The target is the Rho-binding antiterminator from Cyanobacteriota.

Target sequence: MDKYILVDCGFHDELEALATLRQSCRIVYRNAAGESVEIEGLIVDVYAANQADFLRMNNGIEIRLDKLVSVNDKQISFCTD

Starting minibinder sequence: SRLRRLQTEVIQFLMAKMKNSPALKLIIEAIENQAEEVRRTGRSKAVLLALLQAARTWAQKVLARRKRDEERKKQQQQ

Predicted structure:
Amino acid sequence: MDKYILVDCGFHDELEALATLRQSCRIVYRNAAGESVEIEGLIVDVYAANQADFLRMNNGIEIRLDKLVSVNDKQISFCTD
Amino acid sequence: SRLRRLQTEVIQFLMAKMKNSPALKLIIEAIENQAEEVRRTGRSKAVLLALLQAARTWAQKVLARRKRDEERKKQQQQ
């Protein structure tokens, strides 16, 4: 399992806001095969586990935050950026 | 009114505690949009009340997470 890279705190704040407000969002992420996948739905949880952060979608998909590409066309950024 | 007073208190709390968060605009806009809907229609005051409580919960989660992230940064720097 590759090392988790801490996501920019502002970007993380926005994910939690979308979940809290129950606003549908369009998410692009990279799956285990390295492919870009686009989904649309609700973020139902944002949580920490194993020194990493994750989100869970209403369809049950769980995504490690550093595998995100964009949310509502806003590109991911990292604390090291 | 009591709901209007609560809205003011929540916004003041958010501005004081979350001013450095770019997500603050998303939360404030949601509150203001719902408050305008209540003004226009006279309906959905319960939705605005729930939104105000959710906004406080959001801020508490963010502040707790930031504290956790600072601990992670210390450990990663060795």

All structures and outcomes here are computed, with each design judged at its predicted interface rather than measured.

Q: The first round makes Ser21Arg/Leu51Val in the starting binder. Ser21, in a loop, hydrogen-bonds to target Asp13, and Leu51, in helix 3, grazes target Leu21. How does the design fare?

A: The calculation has no real preference, so the starting design remains the reference, the best design so far. Arg21 only brushes Asp13, and Val51 still grazes Leu21. Helix 3 gains packing on target Glu16 and Thr20 while binder Arg66 loses its salt bridge to Asp13, changes that may offset each other.

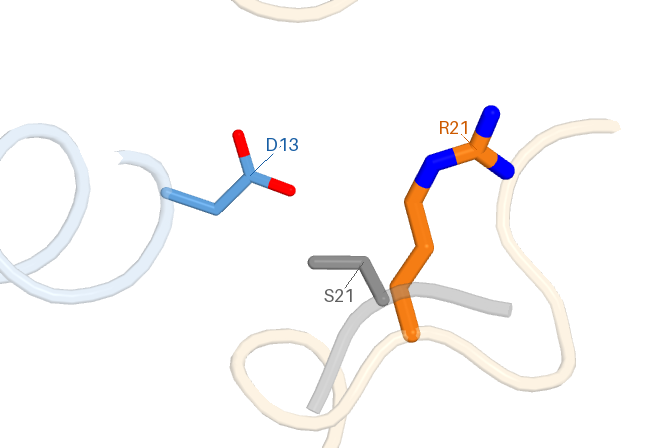
Ser21Arg near target Asp13, with the old side chain gray, the new one orange and the target's residues blue. Dashes in these pictures mark polar contacts in a single prediction; the text follows the consensus of the predictions, so the two can differ.

Q: Binder Ala23, in helix 2, packs on target Asp13 and Glu14. Arg72, in helix 3, forms a salt bridge with target Asp53 and a hydrogen bond to the backbone of target Ala52. What comes of Ala23Ser/Arg72Leu?

A: The pair is disfavored. Ser23 makes only faint contact, and Leu72 has no steady partner. Leucine cannot supply arginine's charge or hydrogen bonds, a likely cost, though the serine may also contribute.

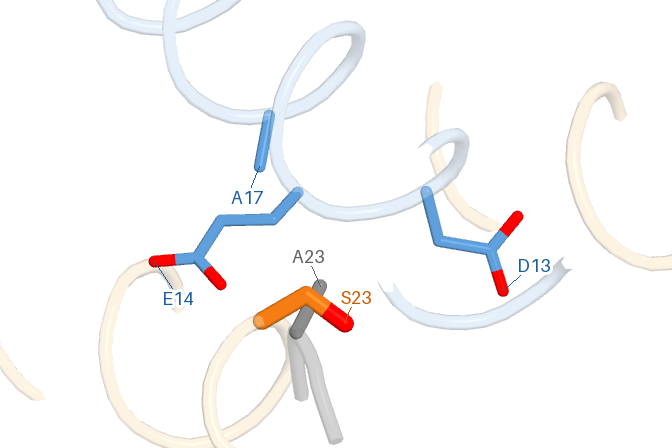
Ala23Ser beside target Asp13, Glu14 and Ala17.

Q: Neither Ile28 in binder helix 2 nor Leu48 in helix 3 touches the target steadily. What does Ile28Leu/Leu48Phe do?

A: The calculation favors it, and it becomes the reference. Both new residues stay off the target. Elsewhere, binder Lys61 gains a salt bridge to target Glu16, while Ser21 and Pro22 release target Asp13 and Gly10. The replacements may adjust how the helices sit together, but neither can be credited alone.

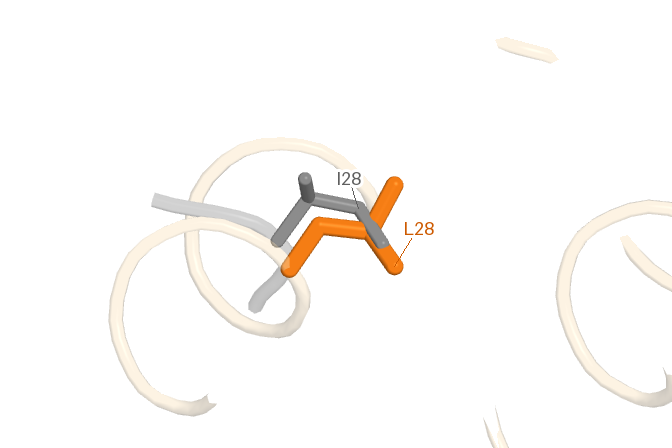
Ile28Leu, with no target residue near enough to draw.

Q: Binder Ala23 rests on target Asp13 and Glu14, and Val62 in helix 3 also packs on Asp13. How is Ala23Gly/Val62Ile received?

A: This design is disfavored, although Ile62 reaches target Glu16 as well as Asp13 and other contacts appear nearby. Gly23 hardly meets the target. Removing alanine's methyl group probably sacrifices a close fit, and glycine also tends to loosen a helix.

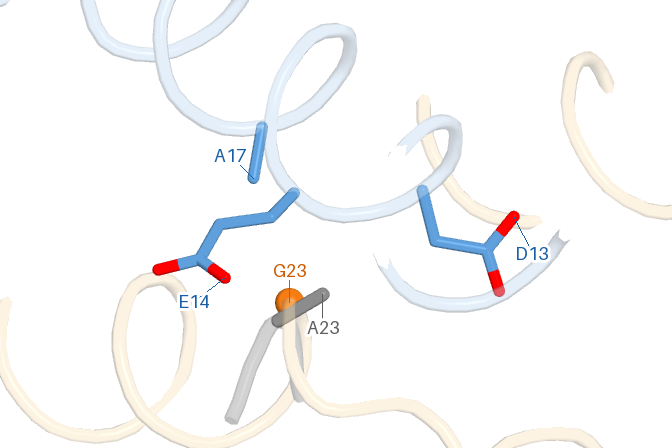
Ala23Gly beside target Asp13, Glu14 and Ala17.

Q: What about Ala23Val/Ala54Met? Binder Ala23 packs on target Asp13 and Glu14, while Ala54 in helix 3 just brushes target Thr20.

A: The calculation strongly disfavors it and finds no reliable binding arrangement, so there are no new contacts to read. Branched valine may be too bulky for position 23, but the long methionine could also interfere.

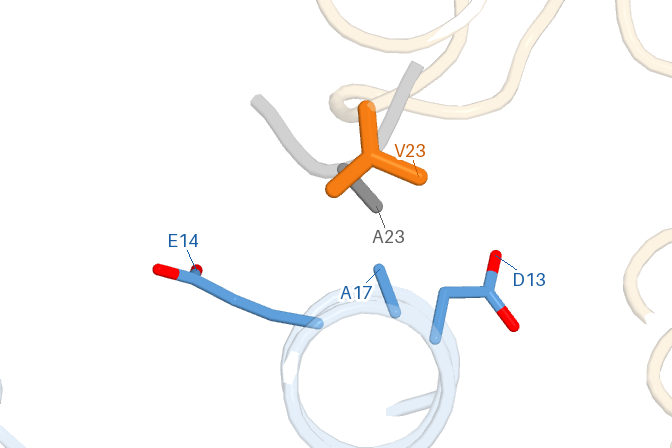
Ala23Val with target Asp13, Glu14 and Ala17.

Q: Leu26 in binder helix 2 lightly touches target Ala17, Leu18, Leu21 and Gln23, and Gln53 in helix 3 has no steady target contact. Where does Leu26Met/Gln53Ile lead?

A: It is favored and takes over as the reference, keeping Leu28 and Phe48. Met26 packs on target Ala17 and Leu18, and binder Arg72 gains packing on target Ala52. Flexible, unbranched methionine plausibly settles onto this hydrophobic patch better than leucine. Ile53 stays off the target, though an indirect contribution is possible.

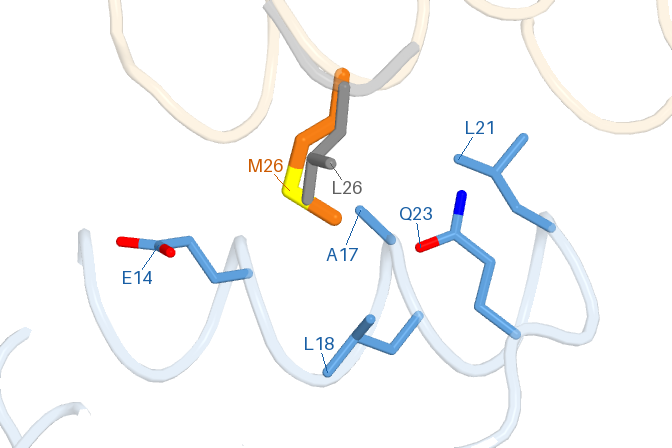
Leu26Met among target Glu14, Ala17, Leu18, Leu21 and Gln23.

Q: Binder Ile27, in helix 2, packs on target Ala17 and Leu21. Arg65, in helix 3, packs on and hydrogen-bonds to target His12 and forms salt bridges with Asp13 and Glu16. What follows from Ile27Ala/Arg65His?

A: The result is heavily disfavored. Ala27 scarcely reaches Leu21, binder Ala30 loses its packing there, and His65 keeps only the packing on His12. Alanine covers less hydrophobic surface, and histidine is shorter than arginine and mostly uncharged, so both probably cost something.

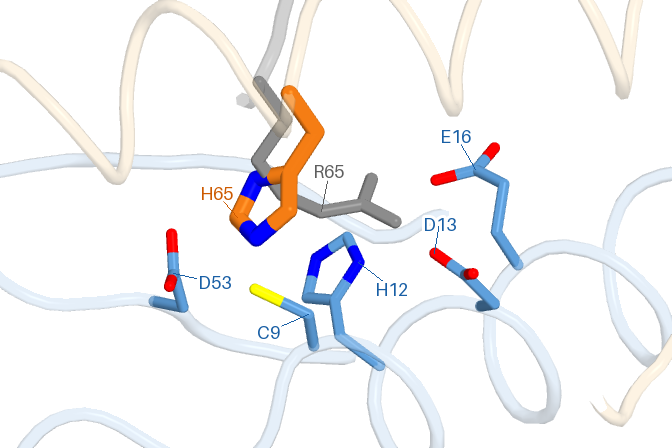
Arg65His with target Cys9, His12, Asp13, Glu16 and Asp53.

Q: Arg2 in binder helix 1 and Ala59 in helix 3 make no steady contact with the target. How does Arg2Leu/Ala59Gly compare with the reference?

A: It comes out about level, and the reference stands. Neither new residue engages the target, which probably explains the tolerance. Binder Pro22 picks up packing on target Glu14, to no evident benefit.

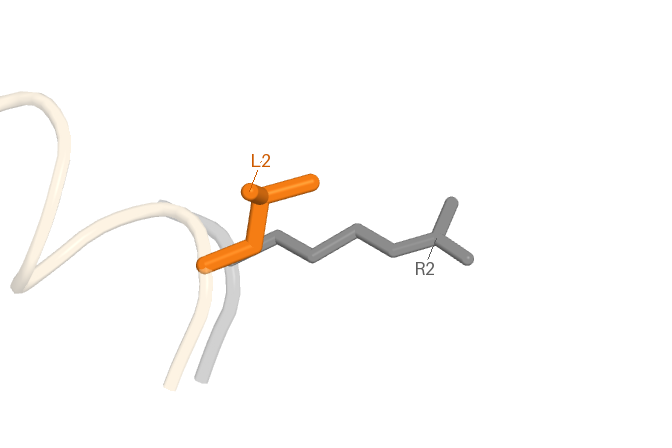
Arg2Leu, with no target residue close enough to show.

Q: Binder Ser44 lies in a loop without a steady target partner, and Lys61 in helix 3 forms a salt bridge with target Glu16. What is the effect of Ser44Gly/Lys61Arg?

A: The calculation neither favors nor disfavors it, so it is not carried forward. Gly44 stays off the target. Arg61 keeps the salt bridge and adds a hydrogen bond to the backbone of target Val46, while binder Arg72 loses its packing on target Ala52. Either positive side chain seems to serve at position 61.

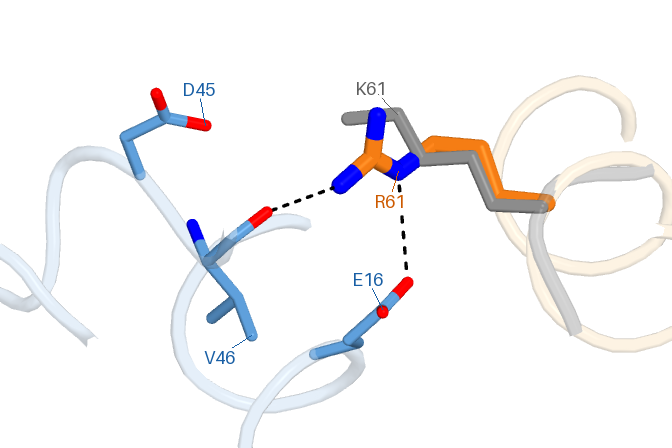
Lys61Arg near target Glu16, Asp45 and Val46.

Q: Binder Ile27 packs on target Ala17 and Leu21. Arg72 lies against target Gln51 and Ala52 and pairs with Asp53. How does Ile27Val/Arg72Val turn out?

A: It is disfavored by a wide margin. Val27 only skims its partners, and Val72 has none that last. Binder Lys61 also loses target Glu16, and Lys73 loses target Leu6. Shortening side chains in separate parts of the interface probably loosens the whole fit.

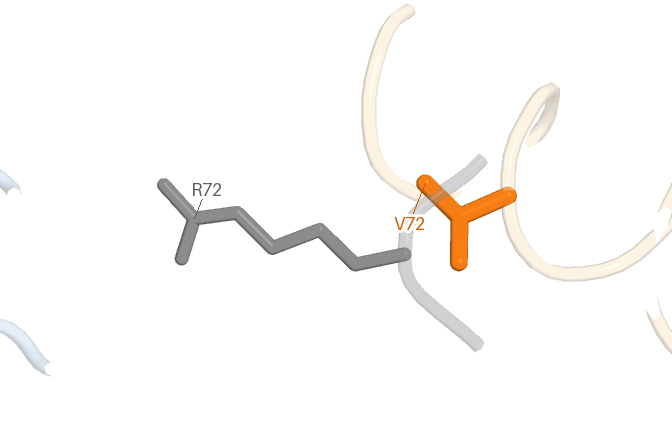
Arg72Val, with the old binder laid onto the new pose and no target residue near enough to draw.

Q: Lys61Pro/Arg72Ile replaces the binder residues that form salt bridges with target Glu16 and Asp53, respectively. What is the verdict?

A: The calculation strongly disfavors it and cannot place the binder with confidence. Both positive charges are gone, and proline, which lacks a backbone amide hydrogen, may also distort helix 3.

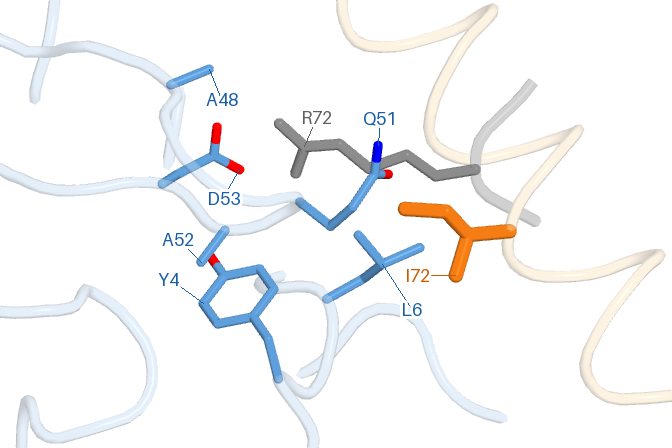
Arg72Ile with target Tyr4, Leu6, Ala48, Gln51, Ala52 and Asp53.

Q: Ala30 in binder helix 2 packs on target Leu21, and Arg72 contacts target Gln51, Ala52 and Asp53. What happens with Ala30Leu/Arg72Lys?

A: This round is sharply disfavored. The binder shifts on the target: Leu30 packs on target Leu21 and Gln23, Lys72 finds no steady partner, and binder Ala23 and Lys73 lose target Asp13 and Leu6, respectively. The larger leucine may push the binder aside, and lysine, despite its charge, may lack the reach of arginine.

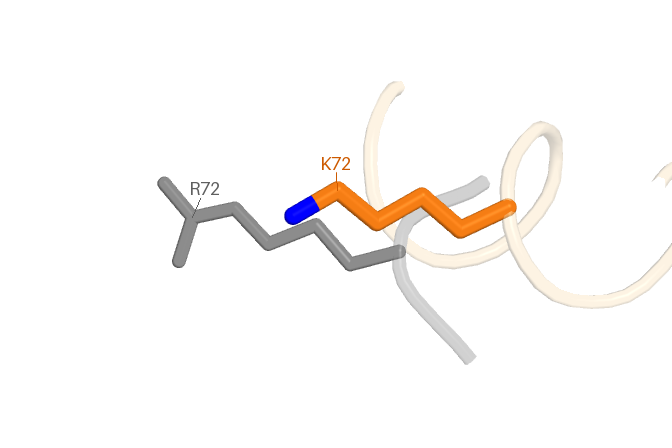
Arg72Lys, with the old binder overlaid on the new pose and no target residue close enough to show.

Q: In Ala30Leu/Arg66Pro, the binder's original alanine packs on target Leu21, and the arginine, in helix 3, forms a salt bridge with target Asp13. How does it do?

A: The calculation disfavors it by a large amount. Leu30 packs on target Gln23 instead of Leu21, and Pro66 makes no steady contact. Crowding at position 30, the lost charge pair and a proline within a helix are all plausible causes.

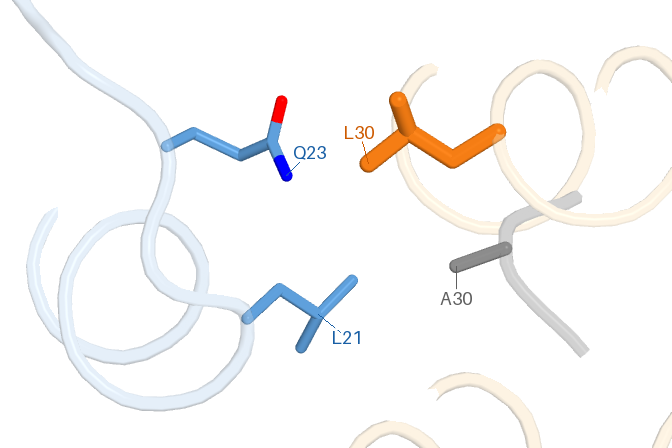
Ala30Leu beside target Leu21 and Gln23.

Q: Binder Arg66 pairs with target Asp13, while Gln76, near the end of helix 3, grazes target Tyr4. What does Arg66Leu/Gln76Glu bring?

A: It is disfavored. Neither new residue holds a target contact, and binder Lys61 loses its salt bridge to target Glu16. Removing a positive charge and adding a negative one probably suits this acidic surface poorly.

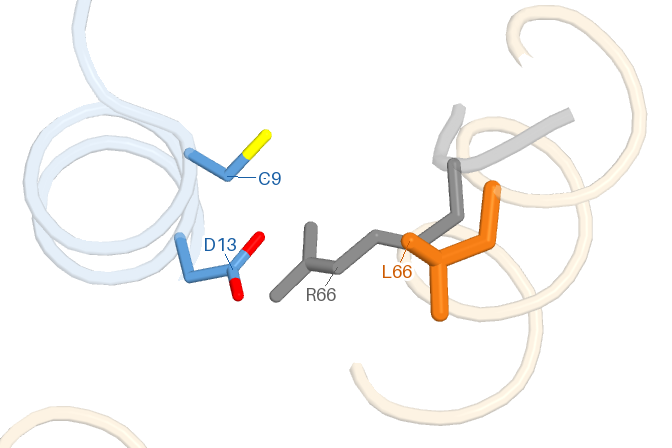
Arg66Leu near target Cys9 and Asp13.

Q: Ala30Val/Arg72Leu changes the binder alanine that rests on target Leu21 and the arginine that meets target Gln51, Ala52 and Asp53. How does it rank?

A: The calculation disfavors the pair. Val30 keeps the packing on Leu21, but Leu72 loses hold of the target, and neighboring Lys73 leaves target Leu6. With the contact at position 30 preserved, the missing arginine is the likelier cause.

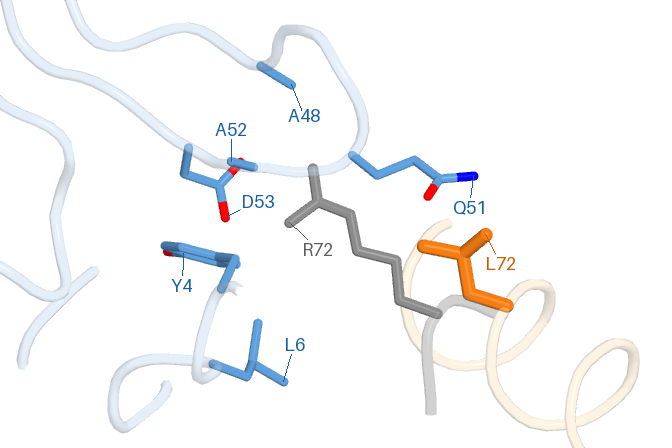
Arg72Leu with target Tyr4, Leu6, Ala48, Gln51, Ala52 and Asp53.

Q: Binder Ala23 sits against target Asp13 and Glu14, and Arg72 bridges to target Asp53. What is predicted for Ala23Asp/Arg72Lys?

A: The design is strongly disfavored, and no dependable placement emerges. Aspartate would put a negative charge against acidic residues, so repulsion is a reasonable inference. Lys72 also appeared in an earlier strongly disfavored design and may share the responsibility.

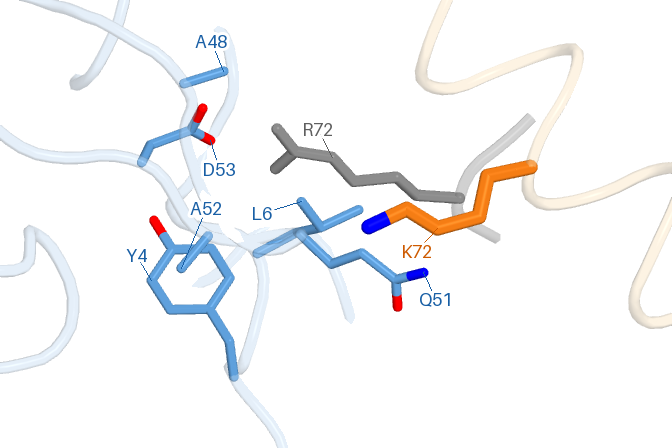
Arg72Lys with target Tyr4, Leu6, Ala48, Gln51, Ala52 and Asp53.

Q: Binder Arg65 engages target His12, Asp13 and Glu16, whereas Arg68, a turn further along helix 3, only brushes target Ala48. How does Arg65Ile/Arg68Ile fare?

A: It is heavily disfavored. Ile65 packs on His12 without the hydrogen bond or salt bridges, and Ile68 has no steady contact. Added packing from binder Pro22 and Met26 does not compensate. As with histidine, packing alone at position 65 appears insufficient.

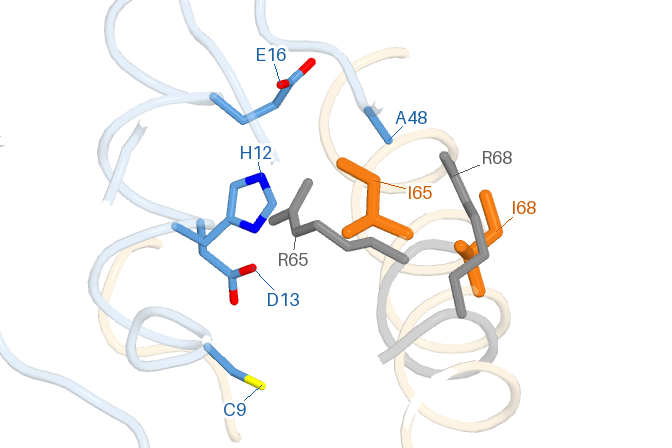
Arg65Ile/Arg68Ile with target Cys9, His12, Asp13, Glu16 and Ala48.

Q: Binder Arg68 grazes target Ala48, and Arg72 packs on target Gln51 and Ala52 while pairing with Asp53. What results from Arg68Asp/Arg72Asn?

A: The calculation strongly disfavors it. Neither new residue touches the target steadily, and binder Lys73 loses target Leu6. Asparagine is short and neutral, and the added aspartate may be repelled by the acidic surface.

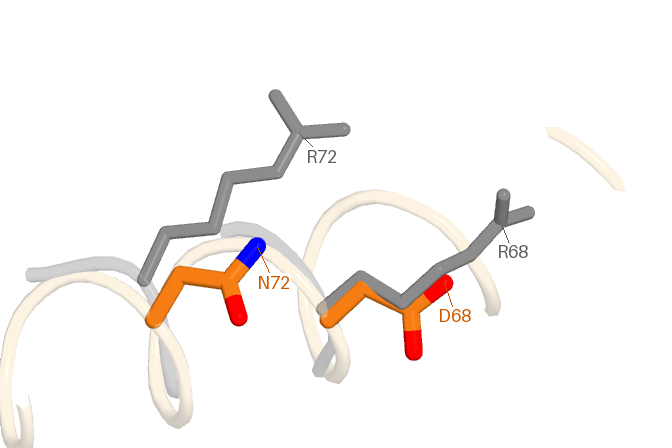
Arg68Asp/Arg72Asn, with the old binder laid onto the new pose and no target residue near enough to draw.

The best design overall comes from the sixth round and carries Leu26Met/Ile28Leu/Leu48Phe/Gln53Ile. It is favored over the start, and its interface is predicted with confidence.

Final sequence: SRLRRLQTEVIQFLMAKMKNSPALKMILEAIENQAEEVRRTGRSKAVFLALLIAARTWAQKVLARRKRDEERKKQQQQ

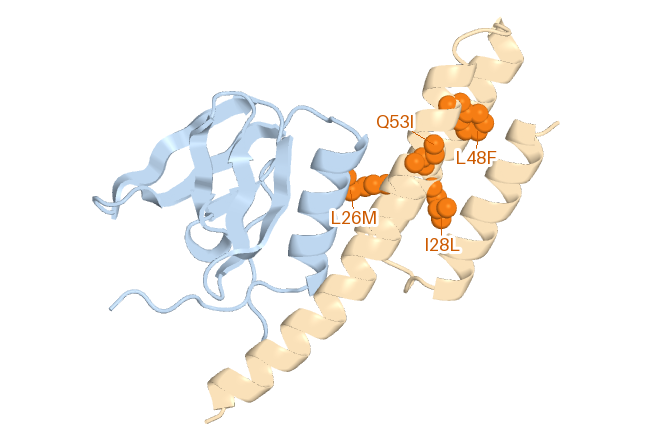
The whole final complex, with the target pale blue, the binder pale orange and the side chains that differ from the start as orange spheres.

The predictions favor a binder that covers the target's hydrophobic patch with helix 2 and meets its acidic residues with helix 3. Because replacements came in pairs, each preference is an inference.

On helix 2, they favor methionine at position 26 and isoleucine at 27 against target Ala17, Leu18 and Leu21, flanked by small alanines at 23 and 30. Leu28, Phe48 and Ile53 accompany the improvements without steadily touching the target.

On helix 3, they favor arginine at 65 for target His12, Asp13 and Glu16, at 66 for Asp13 and at 72 for Asp53, with lysine or arginine at 61 for Glu16. Binder Trp58, never varied, packs on target Glu16, Ala17 and Thr20 and hydrogen-bonds to the backbone of Asp13. Binder Val62 packs on Asp13, and Asp69 and Lys73 on target Leu6.

The calculation disfavors designs that replace Ala23, shrink Ile27, enlarge Ala30, put proline in helix 3 or add negative charge facing the target. It also disfavors every design that gives up Arg65, Arg66 or Arg72, even when lysine preserves the charge at 72.